User: The target is a DUF3127 domain-containing protein from Chitinophagaceae: MNKALQIIQQKINTIQSGLLRFTQKDDRVSLQVKASAGGDCSFDCVTEEEVRGLQDKEVKLVQRYKDDYIYITGKVEAVVKNKKTVISILILKACWFVRESEGSMTWLKEKQVYELEANRSLRMAS
The starting design is a 66-residue minibinder: DLDELEKKLKKMTFEEVKKFLENFIKESDKFLAENPDLSKKDRKKAKFDFQEVLVVIFEVLFDHMN

In silico complex, binder last:
């Protein structure tokens, strides 16, 4: 696992909750979620709200912990409903931003990582 | 309105959107610091609203990369 991917995984693992955003019938839908355990390039979200039609949908997640922001674009791989709904998400792109430093962003794309550039620049690496 | 915000941000350059993001984070942090007496519910609502705006800003940043 390269360093950028490790950094993104560490940030995801420290984030407990966030906003899951997706489009349904041309409307923006936002869902408050809690994070749970995930795999190398995936994570689970837990919600008590009823959700429909999320399978295979592209979703976006924003979370903040202290001075870190993480933004994820992902694809829903599974939705398992019991007393709570667990949404399993494959990470397609990810970025984190640290407010107190010069700003650093790292992107993941389908298990590839973007190289981080200083001064809040975004770089894509395949 | 988030749709109107998105339209305005899409007219900006990538660097202008980054500055907008930095200013938005500063303003939202300032709001929370200046209102320590907010109820737990009102504070949670404000944070939710700020996160909704953040998603739009990050969406536009990603679009500018393409």
């Amino acid at each position: 696992m390269n360093k950028a991917l490790q950094i993104i995984q560490q940030k995801i693992n420290t984030i407990q909750s966030g906003l899951l955003r997706f489009t349904q019938k041309d409307d923006r839908v936002s869902l408050q979620v809690k994070a749970s355990a995930g795999g190398d390039c995936s994570f689970d979200c837990v919600t008590e709200e009823e959700v429909r039609g999320l399978q295979d949908k592209e979703v976006k997640l924003v979370q903040r912990y202290k001075d870190d922001y993480i933004y994820i674009t992902g694809k829903v791989e599974a939705v398992v409903k019991n007393k709570k709904t667990v949404i399993s998400i494959l990470i397609l792109k990810a970025c984190w931003f640290v407010r107190e430093s010069e700003g650093s962003m790292t992107w993941l794309k389908e298990k590839q990582v973007y190289e981080l550039e200083a001064n809040r620049s975004l770089r894509m690496a395949s | 309105d988030l749709d109107e915000l998105e339209k305005k941000l899409k007219k900006m350059t990538f660097e202008e959107v980054k500055k907008f993001l930095e200013n938005f984070i500063k303003e939202s942090d300032k709001f929370l610091a200046e209102n320590p007496d907010l109820s737990k519910k009102d504070r949670k609502k404000a944070k939710f609203d700020f996160q909704e705006v953040l998603v739009v800003i990050f969406e536009v940043l990603f679009d500018h990369m393409n």
Where do they meet?

Reply: Mainly the binder's second and third helices lie across the target's strands. The target offers nonpolar and aromatic side chains there, including L19, V62, Y69 and Y71, alongside basic ones such as R21, R28, K60 and R99. All structures and binding changes here are computed by a model, not measured.

User: What does D29W/E52L/V55I do to the binder?

Reply: It is predicted to weaken binding. Originally, D29 pairs with the target's R64 and R99, E52 hydrogen-bonds to its R21 and S30, and V55 rests on its R21 and V62. The variant has no reliable placement. Losing acids beside arginines may hurt, but no mutation is isolated.

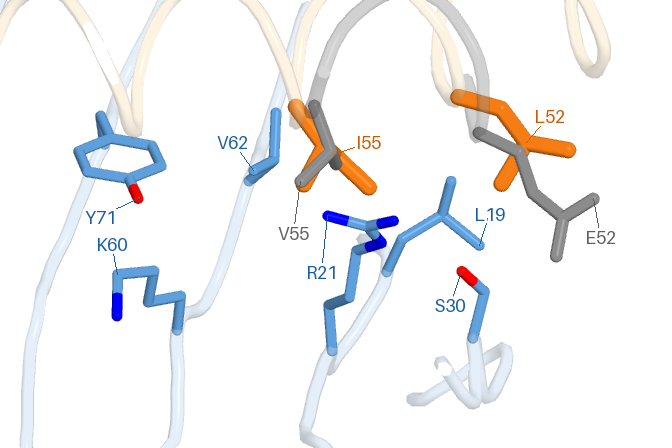
Binder V55I and E52L near target L19, R21, S30 and V62, with old side chains gray, new ones orange and target residues blue. Throughout, dashed lines are the polar contacts of just the one model drawn; the text follows the consensus of the predictions, so the two can differ.

User: And K18Q/D29E/F48Y?

Reply: This variant is expected to reduce affinity. On the binder, Q18 grazes target W107, E29 keeps the salt bridges, and Y48 stays on target L19 while trading S30 for Q32. These modest shifts don't explain the decline.

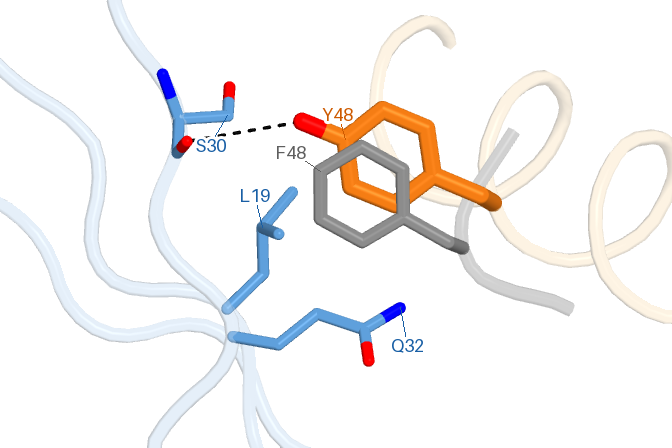
Binder F48Y beside target L19, S30 and Q32.

User: What about L21H, in helix 2?

Reply: L21H is computed to be unfavorable. The leucine has no consistent contact with the target, and with histidine the complex is uncertain, so the contacts give no reason.

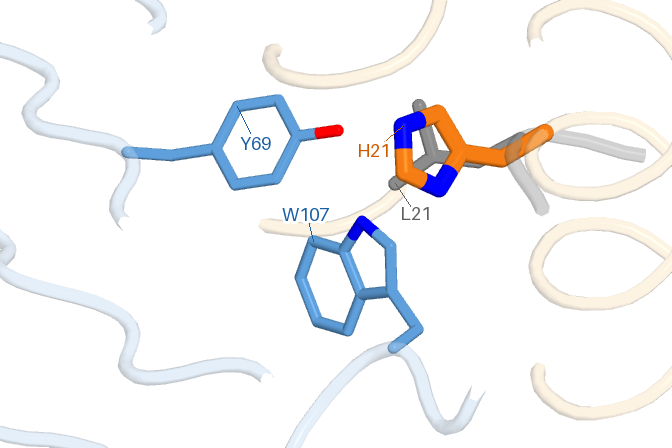
Binder L21H with target Y69 and W107.

User: How does E22I/F58L fare?

Reply: Predicted binding is essentially unchanged, so the starting design remains the current lead. I22 reaches the target's R99 and T106 through L108, which E22 does not. Position 58 keeps target Y71 but exchanges Y69 for V62 and F97. Gains and losses may cancel.

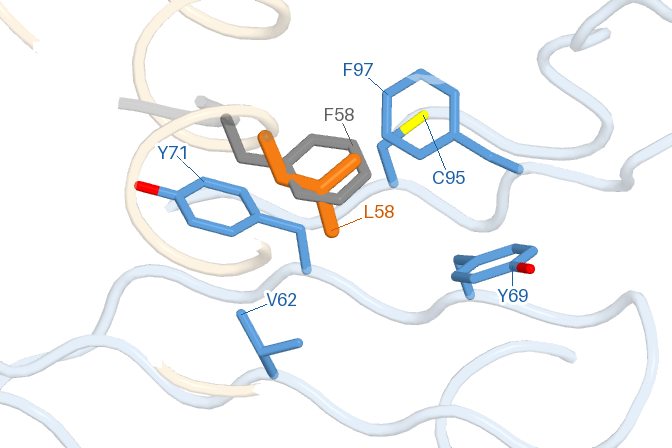
Binder F58L among target V62, Y69, Y71 and F97.

User: And E59W?

Reply: It is predicted to impair binding severely. E59, in helix 3, forms salt bridges with the target's R28 and K60. Tryptophan cannot make them and may be too bulky here, and no dependable pose emerges.

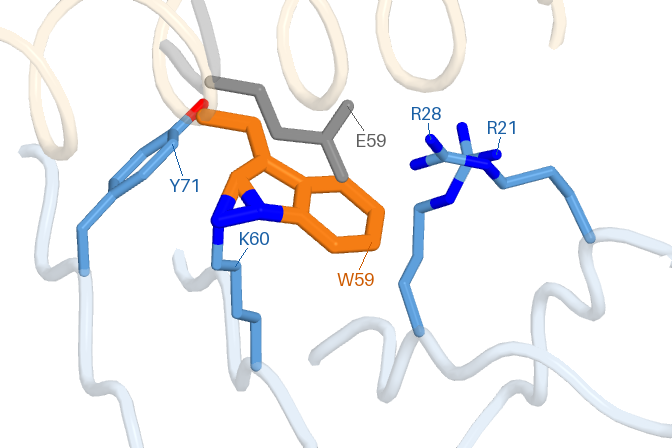
Binder E59W near target R21, R28, K60 and Y71.

User: What happens with F48H?

Reply: The mutation is computed to be about neutral. The phenylalanine lies against target L19 and S30, whereas histidine hydrogen-bonds to target Q32, and binder E52 loses its packing against S30. A polar contact apparently compensates for the lost packing.

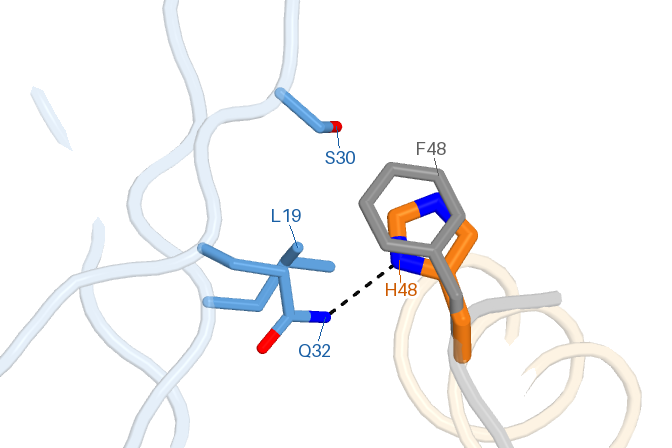
Binder F48H beside target L19, S30 and Q32.

User: And V55M/F58H?

Reply: Expected affinity falls. V55 and F58 cover the target's V62, Y69 and Y71, and the variant cannot be placed with confidence. A longer chain or a more polar ring may suit this patch poorly.

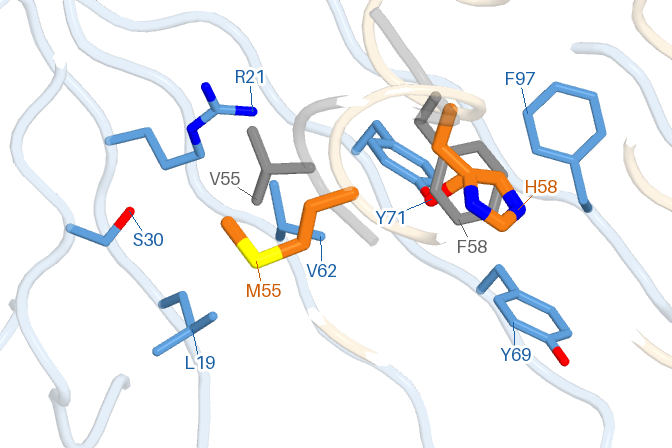
Binder V55M and F58H near target R21, V62, Y69 and Y71.

User: What does L21H/F62S give?

Reply: It is predicted to strengthen binding greatly, and becomes the current lead. Binder H21 hydrogen-bonds to target Y69 and touches R99 and L108. Where F62 lay on target Y71 and C95, serine keeps Y71 and hydrogen-bonds to K93. Binder E22 now engages target R99 and T106, while D29 releases R99. Since L21H alone is unfavorable, the smaller serine may let helix 2 settle, though F62S is not tested alone.

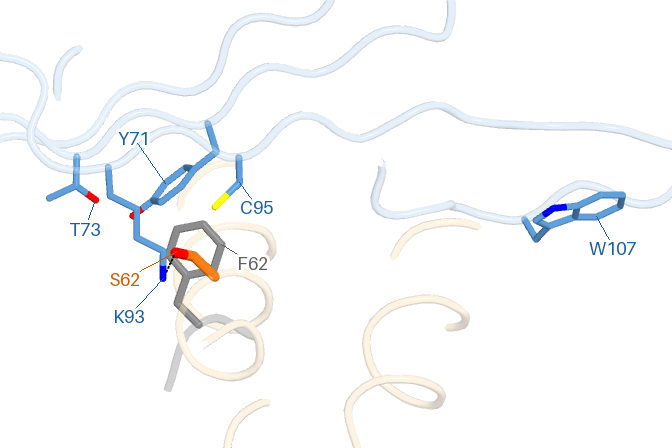
Binder F62S with target Y71, K93 and C95.

User: What about L61R on that lead?

Reply: A large reduction in affinity is expected. L61 sits against target F97, and with arginine the pose is unresolved. A charge probably fits this hydrophobic spot badly.

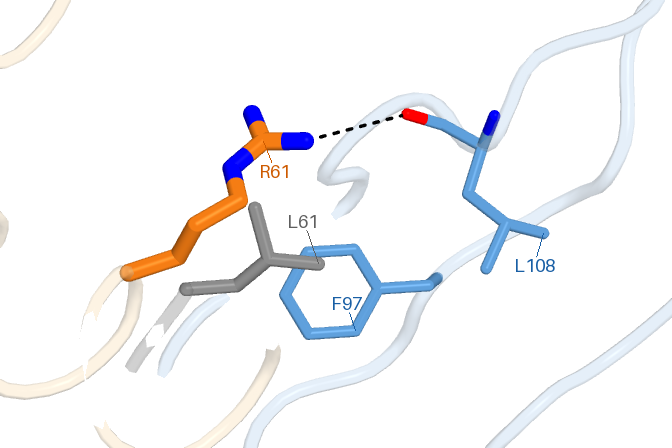
Binder L61R near target F97 and L108.

User: And K18L/I25V/S62A?

Reply: The combination is computed to be strongly unfavorable, with no trustworthy complex. It removes K18's salt bridge to target E110, shortens I25 beside target R64, and deletes the S62 hydroxyl near target K93. Any of these could matter.

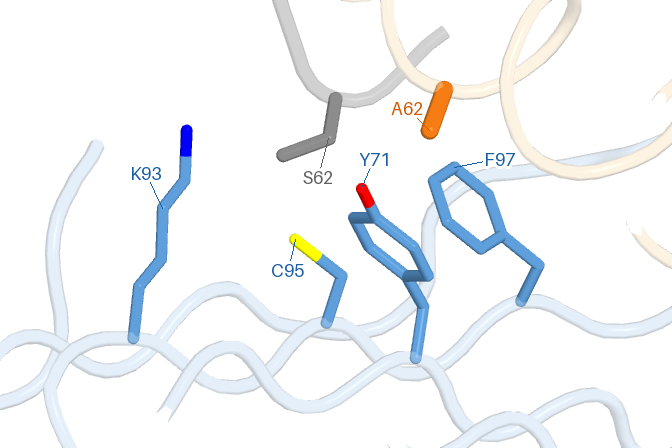
Binder S62A with target Y71, K93, C95 and F97.

User: How about F48L/V55I/N66F?

Reply: This is predicted to weaken binding sharply. Position 48 moves from target L19 to Q32, I55 adds L19, and F66 reaches target K93 and V113. Meanwhile, binder F14, K18 and H21 lose contacts with target E110, L108 and Y69, respectively. New packing along helix 3 may come at helix 2's expense.

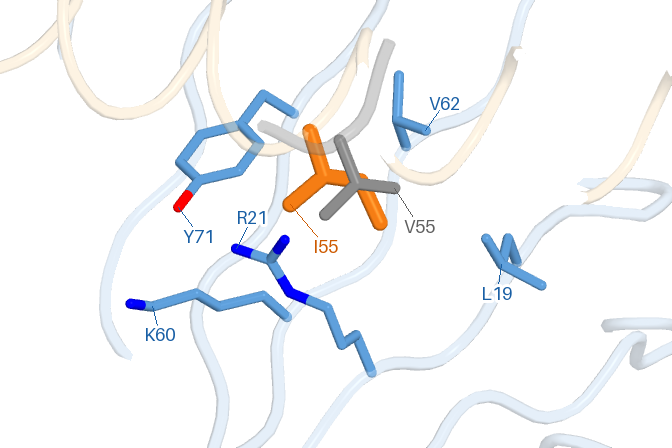
Binder V55I among target L19, R21 and V62.

User: What does E22Q do?

Reply: It is expected to reduce affinity greatly. In the current lead, E22 forms a salt bridge with target R99 and hydrogen-bonds to T106 and the L108 backbone. Glutamine has a similar shape yet yields no settled pose, suggesting that the charge matters in this arrangement.

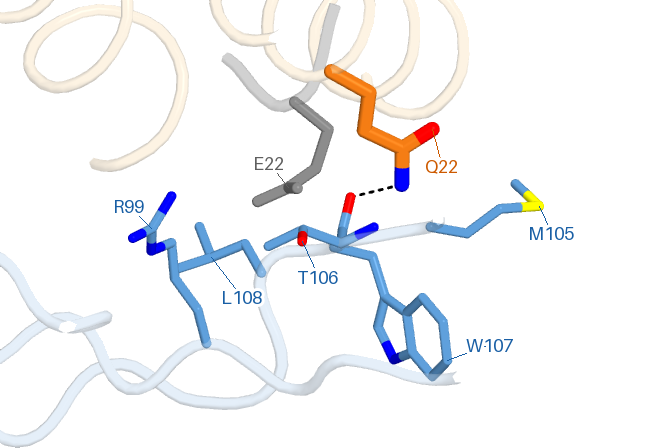
Binder E22Q near target R99, T106, W107 and L108.

User: And L2Q/Q51F/E59Q?

Reply: Binding is predicted to be heavily impaired. Beforehand, L2 touches target R28, Q51 touches L19, and E59 pairs with the target's R21 and K60. The variant's placement is uncertain, and the mutations' effects cannot be separated.

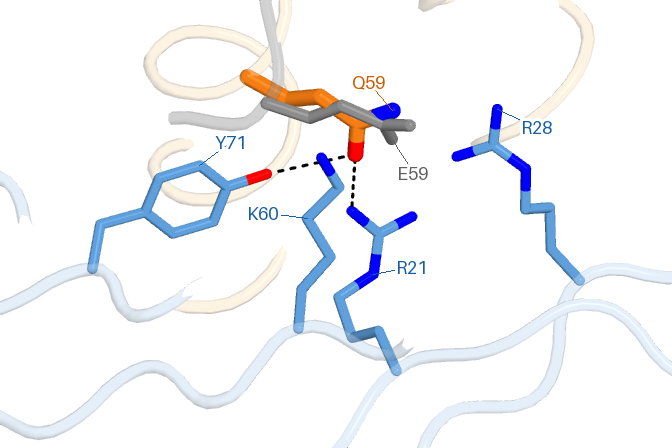
Binder E59Q near target R21, R28 and K60.

User: What about S62D?

Reply: S62D is computed to be highly unfavorable, and leaves no credible pose. Aspartate might seem a natural partner for target K93, but the serine also lies against target Y71, where burying a charge could be costly.

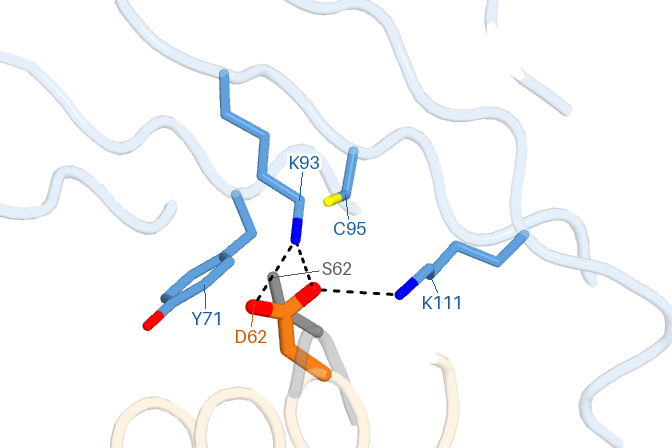
Binder S62D with target Y71, K93 and C95.

User: And V56E?

Reply: It is expected to enhance affinity, and joins the current lead. Valine only brushes target R28, whereas glutamate forms salt bridges with the target's R21 and R28. Binder E52 also pairs with R21, although F58 loses target V62. An acid appears to complement these arginines well.

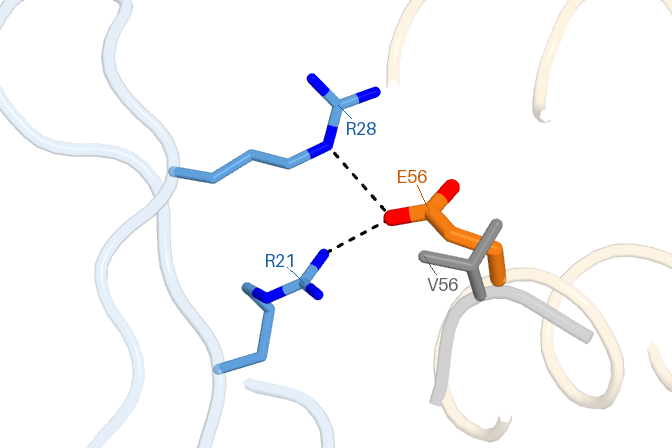
Binder V56E beside target R21 and R28.

User: What does V55L change?

Reply: Little changes in predicted binding, so valine stays. Leucine keeps target R21 and V62 and adds Y71, while binder E22 loses its hydrogen bond to the target's L108 backbone. The extra reach brings no evident net gain.

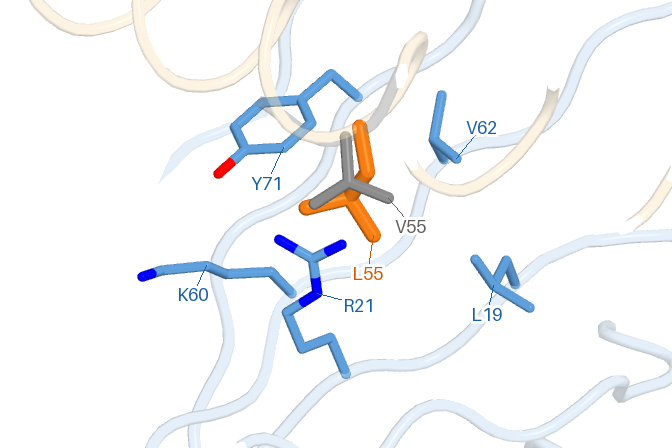
Binder V55L among target R21, V62 and Y71.

User: And E22D/I25L/M65R?

Reply: Together they are predicted to weaken binding substantially. The shorter D22 loses target R99 and T106, and position 25 shifts from target R64 to Y69. R65 gives up methionine's contacts with target F97, E110 and V113. Binder F14 and K18 also lose interactions with E110, and H21 its bond to Y69, so the damage looks distributed.

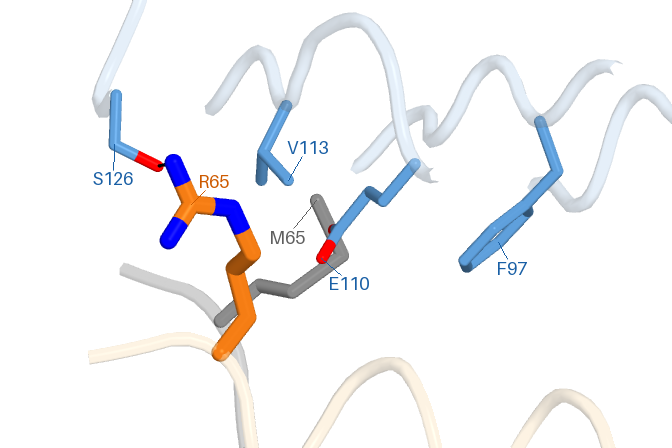
Binder M65R near target F97, E110 and V113.

User: How does F14Y/D29H/E59S fare?

Reply: The variant is predicted to improve binding, and becomes the current lead. Y14's hydroxyl adds a hydrogen bond to target E110. S59 replaces the salt bridge to target K60 with a hydrogen bond and touches Y71. Position 29 has no lasting target contact before or after, and E22 loses its bond to the L108 backbone. Y14 and S59 are plausible contributors, but neither is isolated.

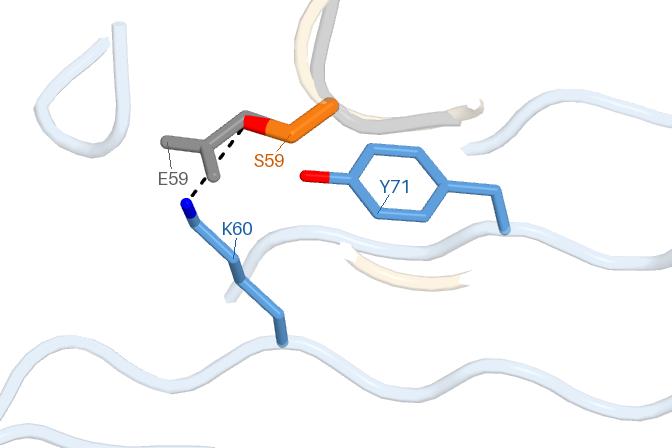
Binder E59S beside target K60 and Y71.

User: And F58R/S59V?

Reply: A steep loss of affinity is expected, with no well-defined complex. F58 nestles among the target's Y69, Y71, F97 and L108, probably a poor setting for a charge, and valine lacks S59's hydroxyl for target K60. Either may contribute.

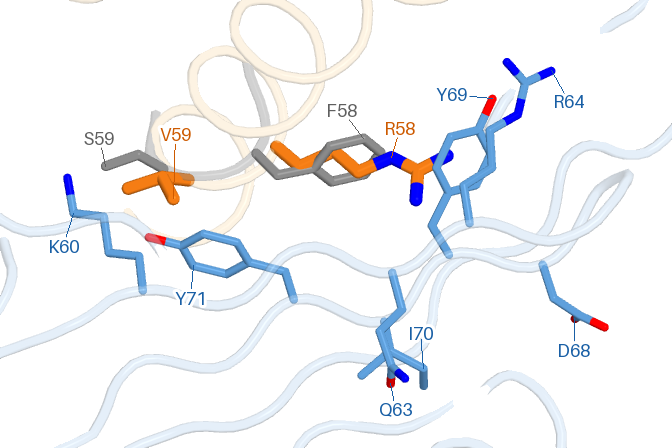
Binder F58R and S59V, overlaid on the preceding lead's pose, near target K60, Y69 and Y71.

User: Which design is best overall?

Reply: The one carrying F14Y/L21H/D29H/V56E/E59S/F62S, which has a confidently modelled interface and is predicted to bind far better than the start: DLDELEKKLKKMTYEEVKKFHENFIKESHKFLAENPDLSKKDRKKAKFDFQEVLVEIFSVLSDHMN

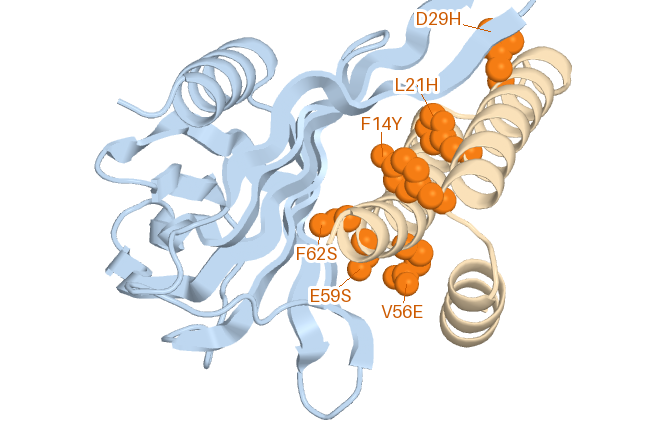
The final complex, with the target pale blue, the binder pale orange and side chains that differ from the start as orange spheres.

User: So what does this target want from a binder?

Reply: The predictions favor a hydrophobic center with well-placed polar groups around it. On binder helix 3, V55, F58, L61 and M65 cover the target's V62, Y69, Y71 and F97. Leucine is tolerated at 55, but variants with arginine at 58, 61 or 65 all fare much worse, though only L61R is tested alone. Position 48 accepts phenylalanine or histidine.

Binder acids belong at 52 and 56, facing the target's R21 and R28, and glutamate at 22, facing its R99. On helix 2, the best design also has Y14 and K18 against target E110, and H21 against Y69, a histidine favored only together with F62S.

Small serines at binder positions 59 and 62 hydrogen-bond to the target's K60 and K93. The predictions argue against tryptophan at 59, aspartate at 62 and glutamine at 22, and against adding packing that costs helix 2 its contacts.